# Fitting a helical minibinder to acylphosphatase

The site on this Bacillaceae acylphosphatase poses a mixed chemical problem. A glycine-rich loop offers mostly backbone, while the adjoining helix places an aromatic ring among positive charges. An 83-residue minibinder has to accommodate both. Nothing here is measured: all structures and effects on binding are computed.

Target sequence: MRIHGIIHGRVQGVGFRFSAKQYAVKHNLCGWVKNKLDGTVEIEVEGKKSEMDSFLSELKRGFHPAIKVTDMILTPLDKEVGYQEFHIKH

Starting binder: MSQEEKKKSFLVLADKVIDSANLTEEQKKLAEEAVEELGDDIEFNSPENFELVIEAAKGMLSGLFPEDFREKVIKILKELAEQ

This is the structural model for those sequences.
Amino acid sequence: MRIHGIIHGRVQGVGFRFSAKQYAVKHNLCGWVKNKLDGTVEIEVEGKKSEMDSFLSELKRGFHPAIKVTDMILTPLDKEVGYQEFHIKH
Amino acid sequence: MSQEEKKKSFLVLADKVIDSANLTEEQKKLAEEAVEELGDDIEFNSPENFELVIEAAKGMLSGLFPEDFREKVIKILKELAEQ
């Protein structure tokens, strides 16, 4: 499955992108994460549903205490891209 | 020092720590990504933001790198904030 997300909260300036990559790799998920100019983080994640559910649970909790997620706008996508890795976009 | 000057100094000093540390090639790549993220995120001249970024650095580096490497990176951040 593939999910697109816009993440709101204290999510920039707190190591969110690096932590998201480490947790996605741990869950065998691929995709990317990027800071947006409006202060949100945009993410796209592809992989197995069970791993995705675990990853999204950790993301909602904020990965570590400096991160605070206040809202997540998640859109399931029907078509997989076939990402081969998870990378941080700058 | 300005925020931009402190960011540049952090990146230079952190790169030296990465080069001198006893890290595998995979750990070096991971450390470079972590350092870049920290450099983009930190506001050295904002005490409230700085405390959050130190906590973030501890979270990001914990369990991934040797303790002496983590301590050196955090020390650089603290020293630049004091300037």

Binder helices 2 and 3 face the site. Each mutant is built on and compared with the reference, the best design so far. Mutations always refer to the binder.

## A56R

Predicted binding with A56R worsens sharply. Ala56, in helix 3, rests against the target's Val14, whereas the arginine mutant cannot be placed reliably. A long, charged side chain probably fits poorly against this nonpolar neighbor.

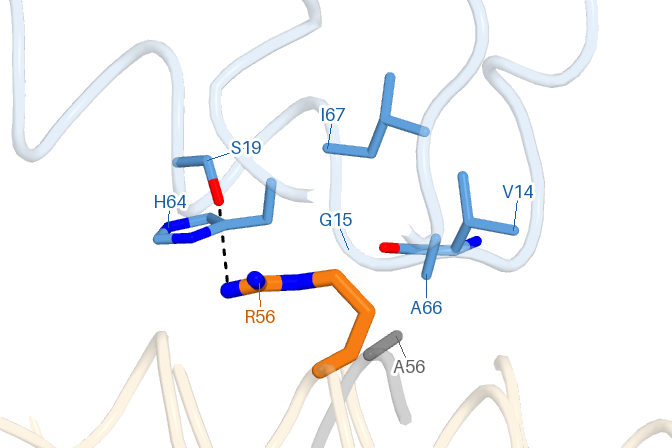
A56R near target Val14, His64 and Ala66, with the old side chain gray, the new one orange and target residues blue. Dashes in these pictures mark polar contacts in a single prediction; the description keeps to bonds found in a majority of the models.

## L52M and L64N

According to the structural model, L52M with L64N decreases binding. Leu52 in helix 3 touches target Arg10, and Leu64, in a loop, touches target Phe18. The mutant's docking is uncertain. Polar asparagine may be a poor partner for the ring, but the mutations are not tested separately.

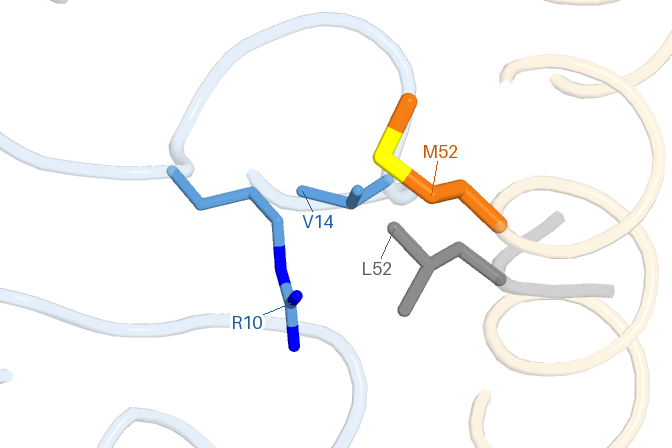
L52M beside target Arg10 and Val14.

## E33K

With E33K, the binder is predicted to hold the target more loosely. Glu33, in helix 2, lies against target Phe18 and forms a salt bridge with Lys21. No dependable binding geometry emerges for the mutant, plausibly because charge reversal turns that attraction into repulsion.

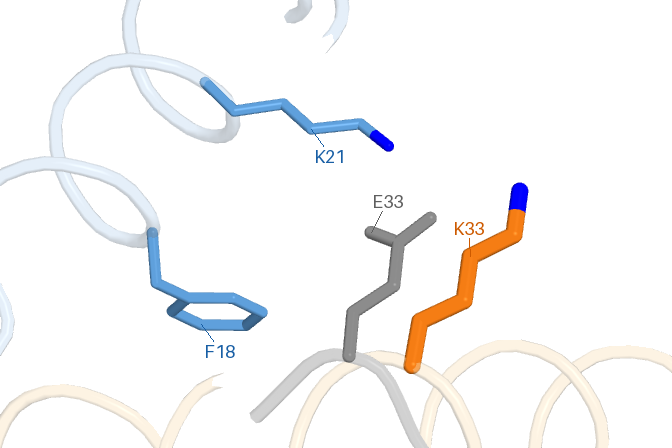
E33K beside target Phe18 and Lys21.

## A56V

If A56V is made, binding is expected to be better. Valine keeps the contact with target Val14 and also reaches Ala66, while binder Glu37 gains a hydrogen bond to target His90. A modest addition of nonpolar surface seems useful in this setting. This mutant becomes the reference.

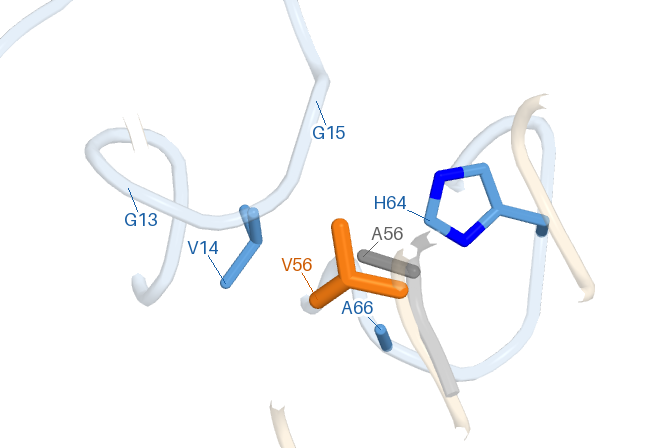
A56V among target Val14, His64 and Ala66.

## E55K

Modelled binding with E55K worsens. Glu55, in helix 3, leans on target Pro65 and Ala66; lysine retains only Ala66. The lost packing may matter, as may adding positive charge near an already basic site. Glu55 stays.

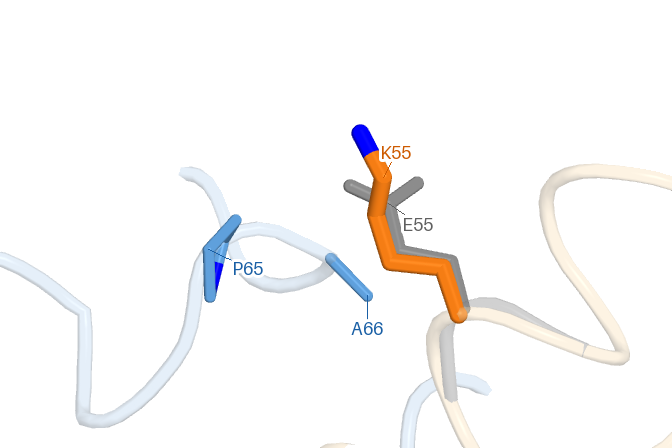
E55K beside target Pro65 and Ala66.

## D41K and E55I

The model indicates that D41K with E55I greatly decreases binding. Asp41, in helix 2, touches target Gly13, hydrogen-bonds to the Gly15 backbone and pairs with Arg17, while Glu55 meets Pro65 and Ala66. The mutant has no trustworthy placement. Lysine cannot accept backbone hydrogen bonds and could repel Arg17, though E55I may share responsibility.

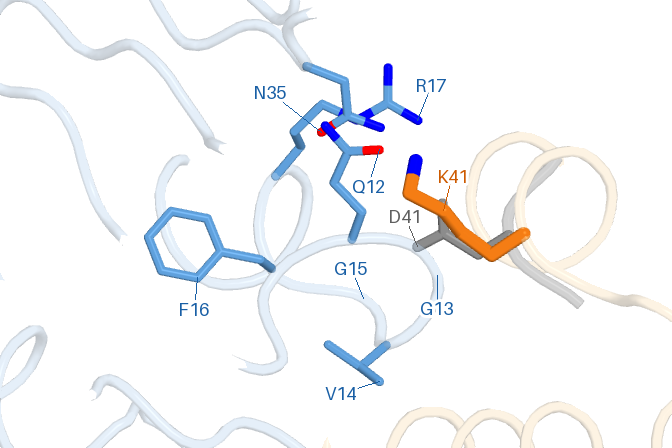
D41K, overlaid on the reference's pose, near target Gly13, Gly15 and Arg17.

## L30I and F44E

Carrying L30I and F44E, the binder is predicted to grip more tightly. Both lie in helix 2. Ile30 meets target Phe18 as leucine did. Phe44 has no consistent partner, whereas Glu44 touches target Gly13 and hydrogen-bonds to its backbone.

Binder Glu37 trades its contacts with target Ile88 and His90 for packing against Gly15 and Arg17 and a hydrogen bond to the Arg17 backbone. Binder Asp41 loses its salt bridge to Arg17. Neither mutation can be credited alone, and both enter the reference.

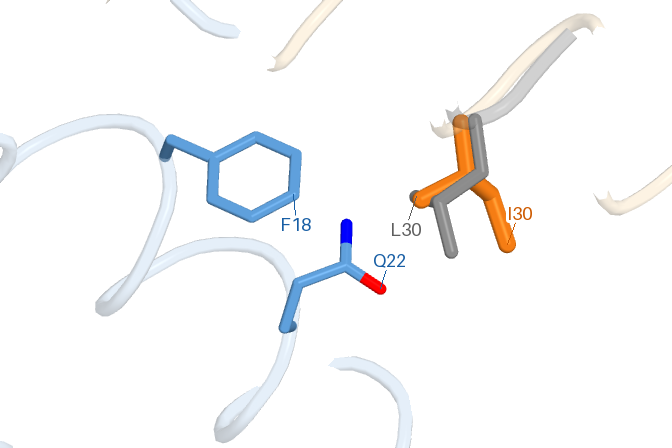
L30I beside target Phe18 and Gln22.

## D41E

If D41E is made, binding is expected to be much poorer. In the reference, Asp41 touches target Gly13 and Val14 and hydrogen-bonds to the backbone of Val14 and Gly15. Glutamate keeps those bonds but loses the Val14 packing.

Binder Glu37 also loses its Gly15 contact and Arg17 backbone bond, and binder Asp40 its salt bridge to Arg17. With charge unchanged, the extra methylene probably disturbs how helix 2 sits.

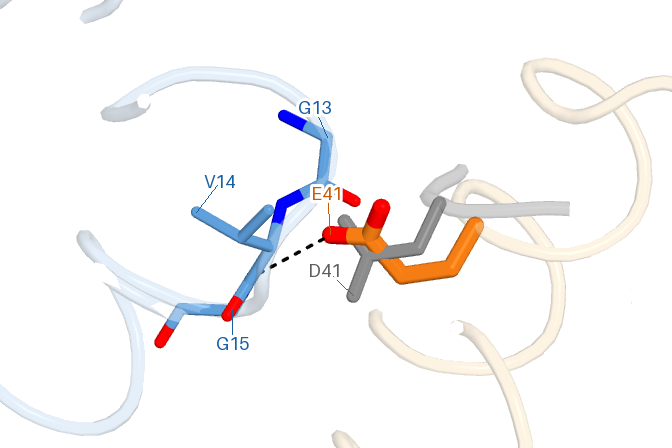
D41E against target Gly13, Val14 and Gly15.

## D41N

Computed binding with D41N worsens. Asparagine keeps the target Gly13 contact and Gly15 backbone bond but lets go of Val14. Target Arg17 again loses its backbone bond to Glu37 and its salt bridge to Asp40. Together with D41E, this suggests that both aspartate's length and its charge matter, so it stays.

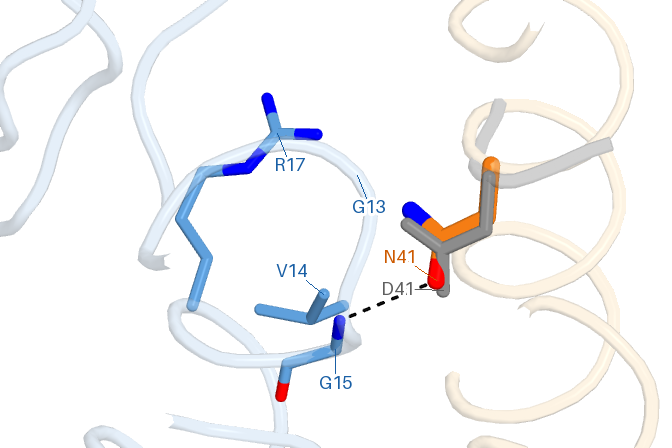
D41N near target Gly13, Val14, Gly15 and Arg17.

## V56Y and G59H

According to the model, V56Y with G59H decreases binding substantially. Val56 contacts target Val14, His64 and Ala66; tyrosine exchanges Ala66 for Gly15. Nearby in helix 3, histidine presses against target His64, which Gly59 only grazes. Binder Leu52 meanwhile loses target Arg10 and Val14, suggesting that the added bulk displaces the helix.

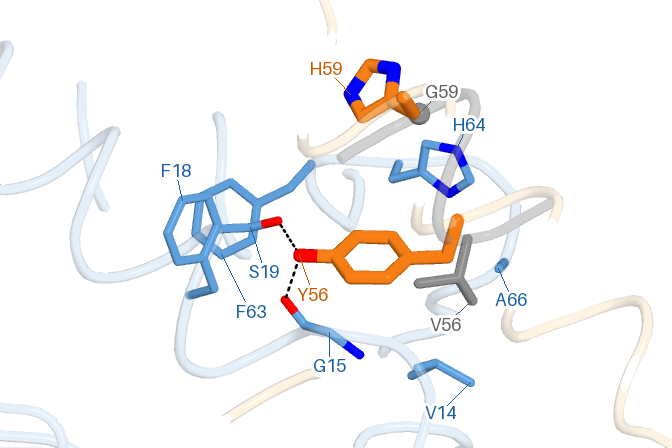
V56Y and G59H near target Val14, Gly15, His64 and Ala66.

## V56L

The V56L mutant is predicted to bind far more loosely. Leucine keeps target Val14 but loses His64 and Ala66. Binder Asp41 and Leu52 both lose Val14, and Leu52 also leaves Arg10.

Binder Lys29 gains a salt bridge to target Glu85 but approaches the like-charged Lys21, and binder Glu37 bonds to the target's Phe16 backbone. Such scattered changes suggest that even leucine is large enough to shift the binder.

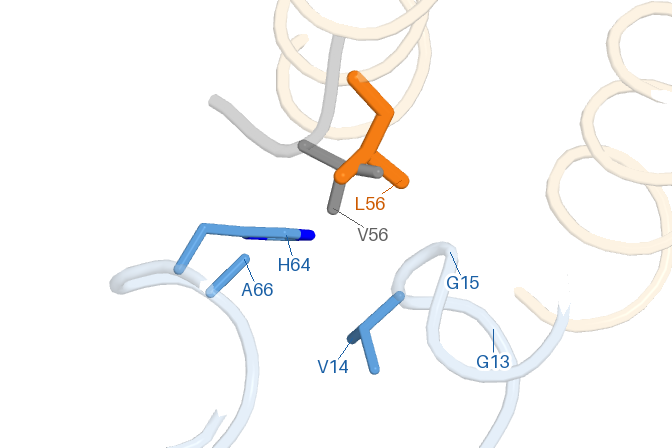
V56L among target Val14, His64 and Ala66.

## L52Y and G59T

If L52Y and G59T are made, binding should be much poorer, the model predicts. Leu52 spans target Arg10, Val14 and Ala66, while tyrosine reaches only Arg10. Thr59 makes fuller contact with target His64 than glycine does. Lost nonpolar packing is a plausible cause, although neither mutation is isolated.

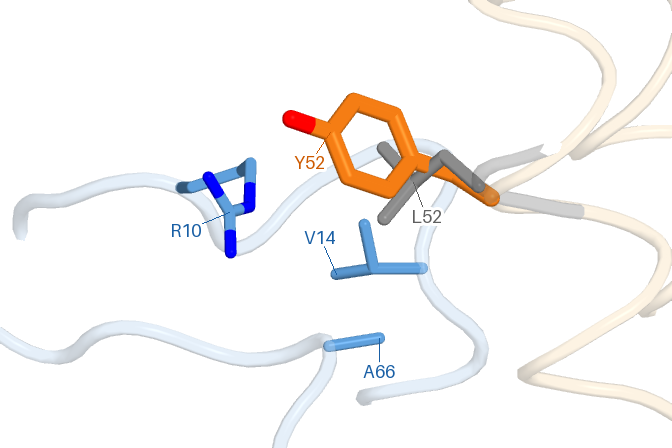
L52Y near target Arg10, Val14 and Ala66.

## E37P

Predicted binding with E37P worsens severely. Glu37 lies against target Gly15, Arg17 and Phe18, engaging Arg17 through both a backbone hydrogen bond and a salt bridge. The model cannot settle on a placement for the mutant. Proline removes the carboxylate and may also distort helix 2.

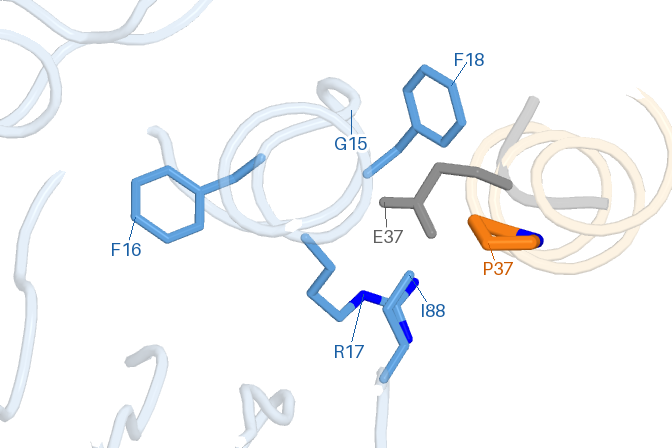
E37P near target Gly15, Arg17 and Phe18.

## E44A

According to the structural model, E44A increases binding. Alanine gives up glutamate's hydrogen bond to the target's Gly13 backbone and only brushes that residue, so the contacts do not explain the gain. Better helix formation or less crowding of negative charge might contribute. Ala44 joins the reference.

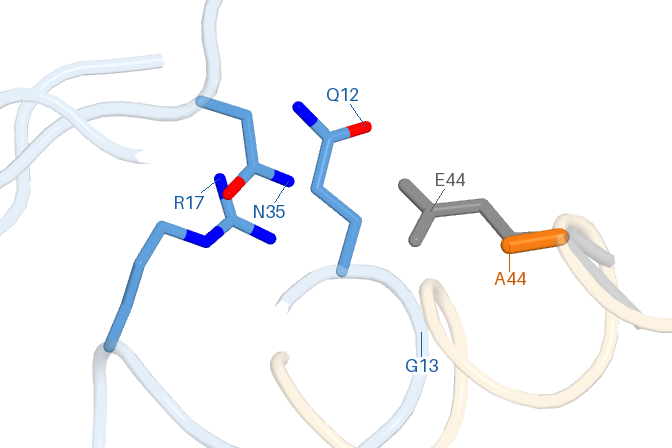
E44A near target Gln12, Gly13 and Arg17.

## I30F

With I30F, the binder is predicted to attach much more loosely. Ile30 touches target Phe18; phenylalanine keeps that contact and adds Gln22. The contacts give no clear reason for the decline, though the ring may be too bulky here. Ile30 stays.

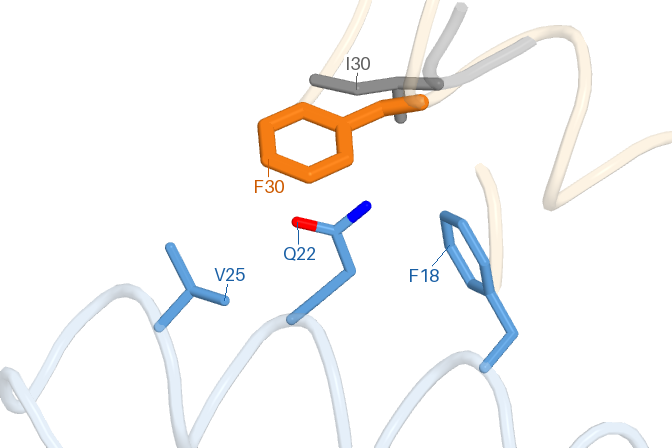
I30F beside target Phe18, Gln22 and Val25.

## V56A

If V56A is made, binding is expected to be better. Valine now touches target Val14 and His64, and alanine keeps only Val14. Binder Leu52 loses Val14, but Glu37 gains a hydrogen bond to the target's Phe18 backbone.

This reverses the earlier A56V gain, now with positions 30 and 44 changed. The preference between these small residues apparently depends on their surroundings. Ala56 returns to the reference.

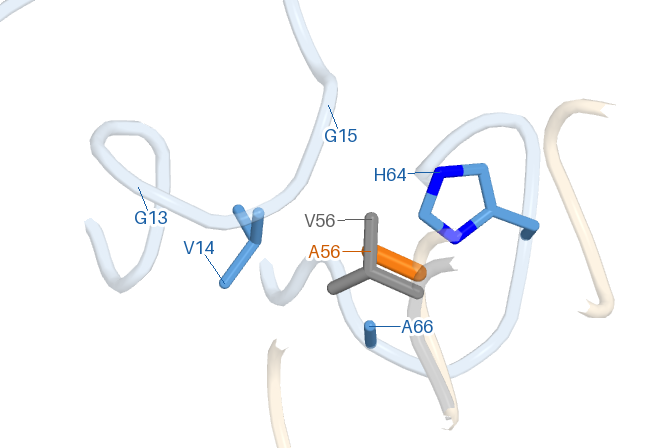
V56A among target Val14, His64 and Ala66.

## E37P with Ala44 and Ala56

Modelled binding with E37P worsens sharply on this reference too. Proline retains target Phe18 packing but loses Gly15, the Arg17 contact and salt bridge, and the backbone bonds to Arg17 and Phe18. Binder Glu33 also leaves Phe18. These losses support reading Glu37 as an anchor, though helix distortion may contribute.

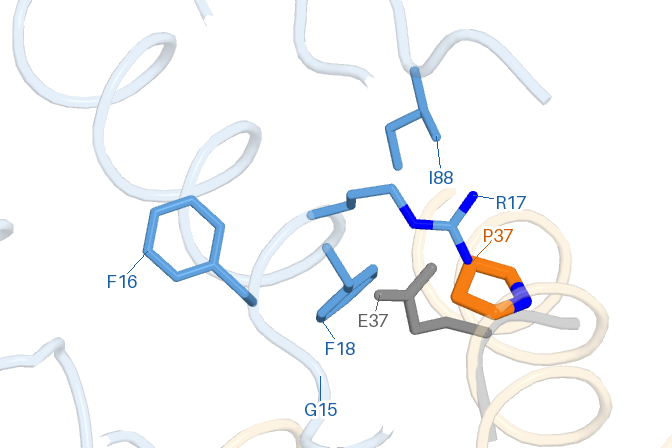
E37P beside target Gly15, Arg17 and Phe18.

## The resulting design

The best design is the V56A mutant, which differs from the start only by L30I and F44A. Its interface is modelled with confidence, and its predicted binding is far better than the starting binder's.

Final binder: MSQEEKKKSFLVLADKVIDSANLTEEQKKIAEEAVEELGDDIEANSPENFELVIEAAKGMLSGLFPEDFREKVIKILKELAEQ

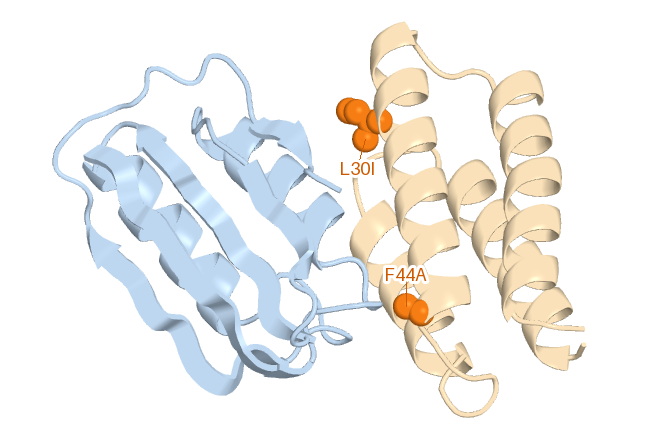
The final complex, with the target pale blue, the binder pale orange and side chains that differ from the start as orange spheres.

## What this target wants

The predictions favor acidic side chains along binder helix 2: Glu33 for target Lys21, Glu37 and Asp40 for Arg17, and Asp41 for the Gly13–Gly15 loop. Glu37 and Asp41 also hydrogen-bond to target backbone, as does Asn45. Position 41 favors aspartate over even its closest relatives.

Nonpolar residues complete the modelled interface. Binder Ile30, Ala34, Met60 and Leu64 surround target Phe18, Leu52 meets Arg10, and Ala56 meets Val14. Position 56 favors alanine or valine, depending on context, and position 44 favors alanine over glutamate.

The predictions argue against lysine at 33 or 55, proline at 37, phenylalanine at 30 and anything larger than valine at 56. Lysine at 41 and enlargements at 52 and 59 are also suspect, though tested only in pairs. Overall, they favor compact side chains that let the carboxylates reach their partners, even at the cost of a contact elsewhere.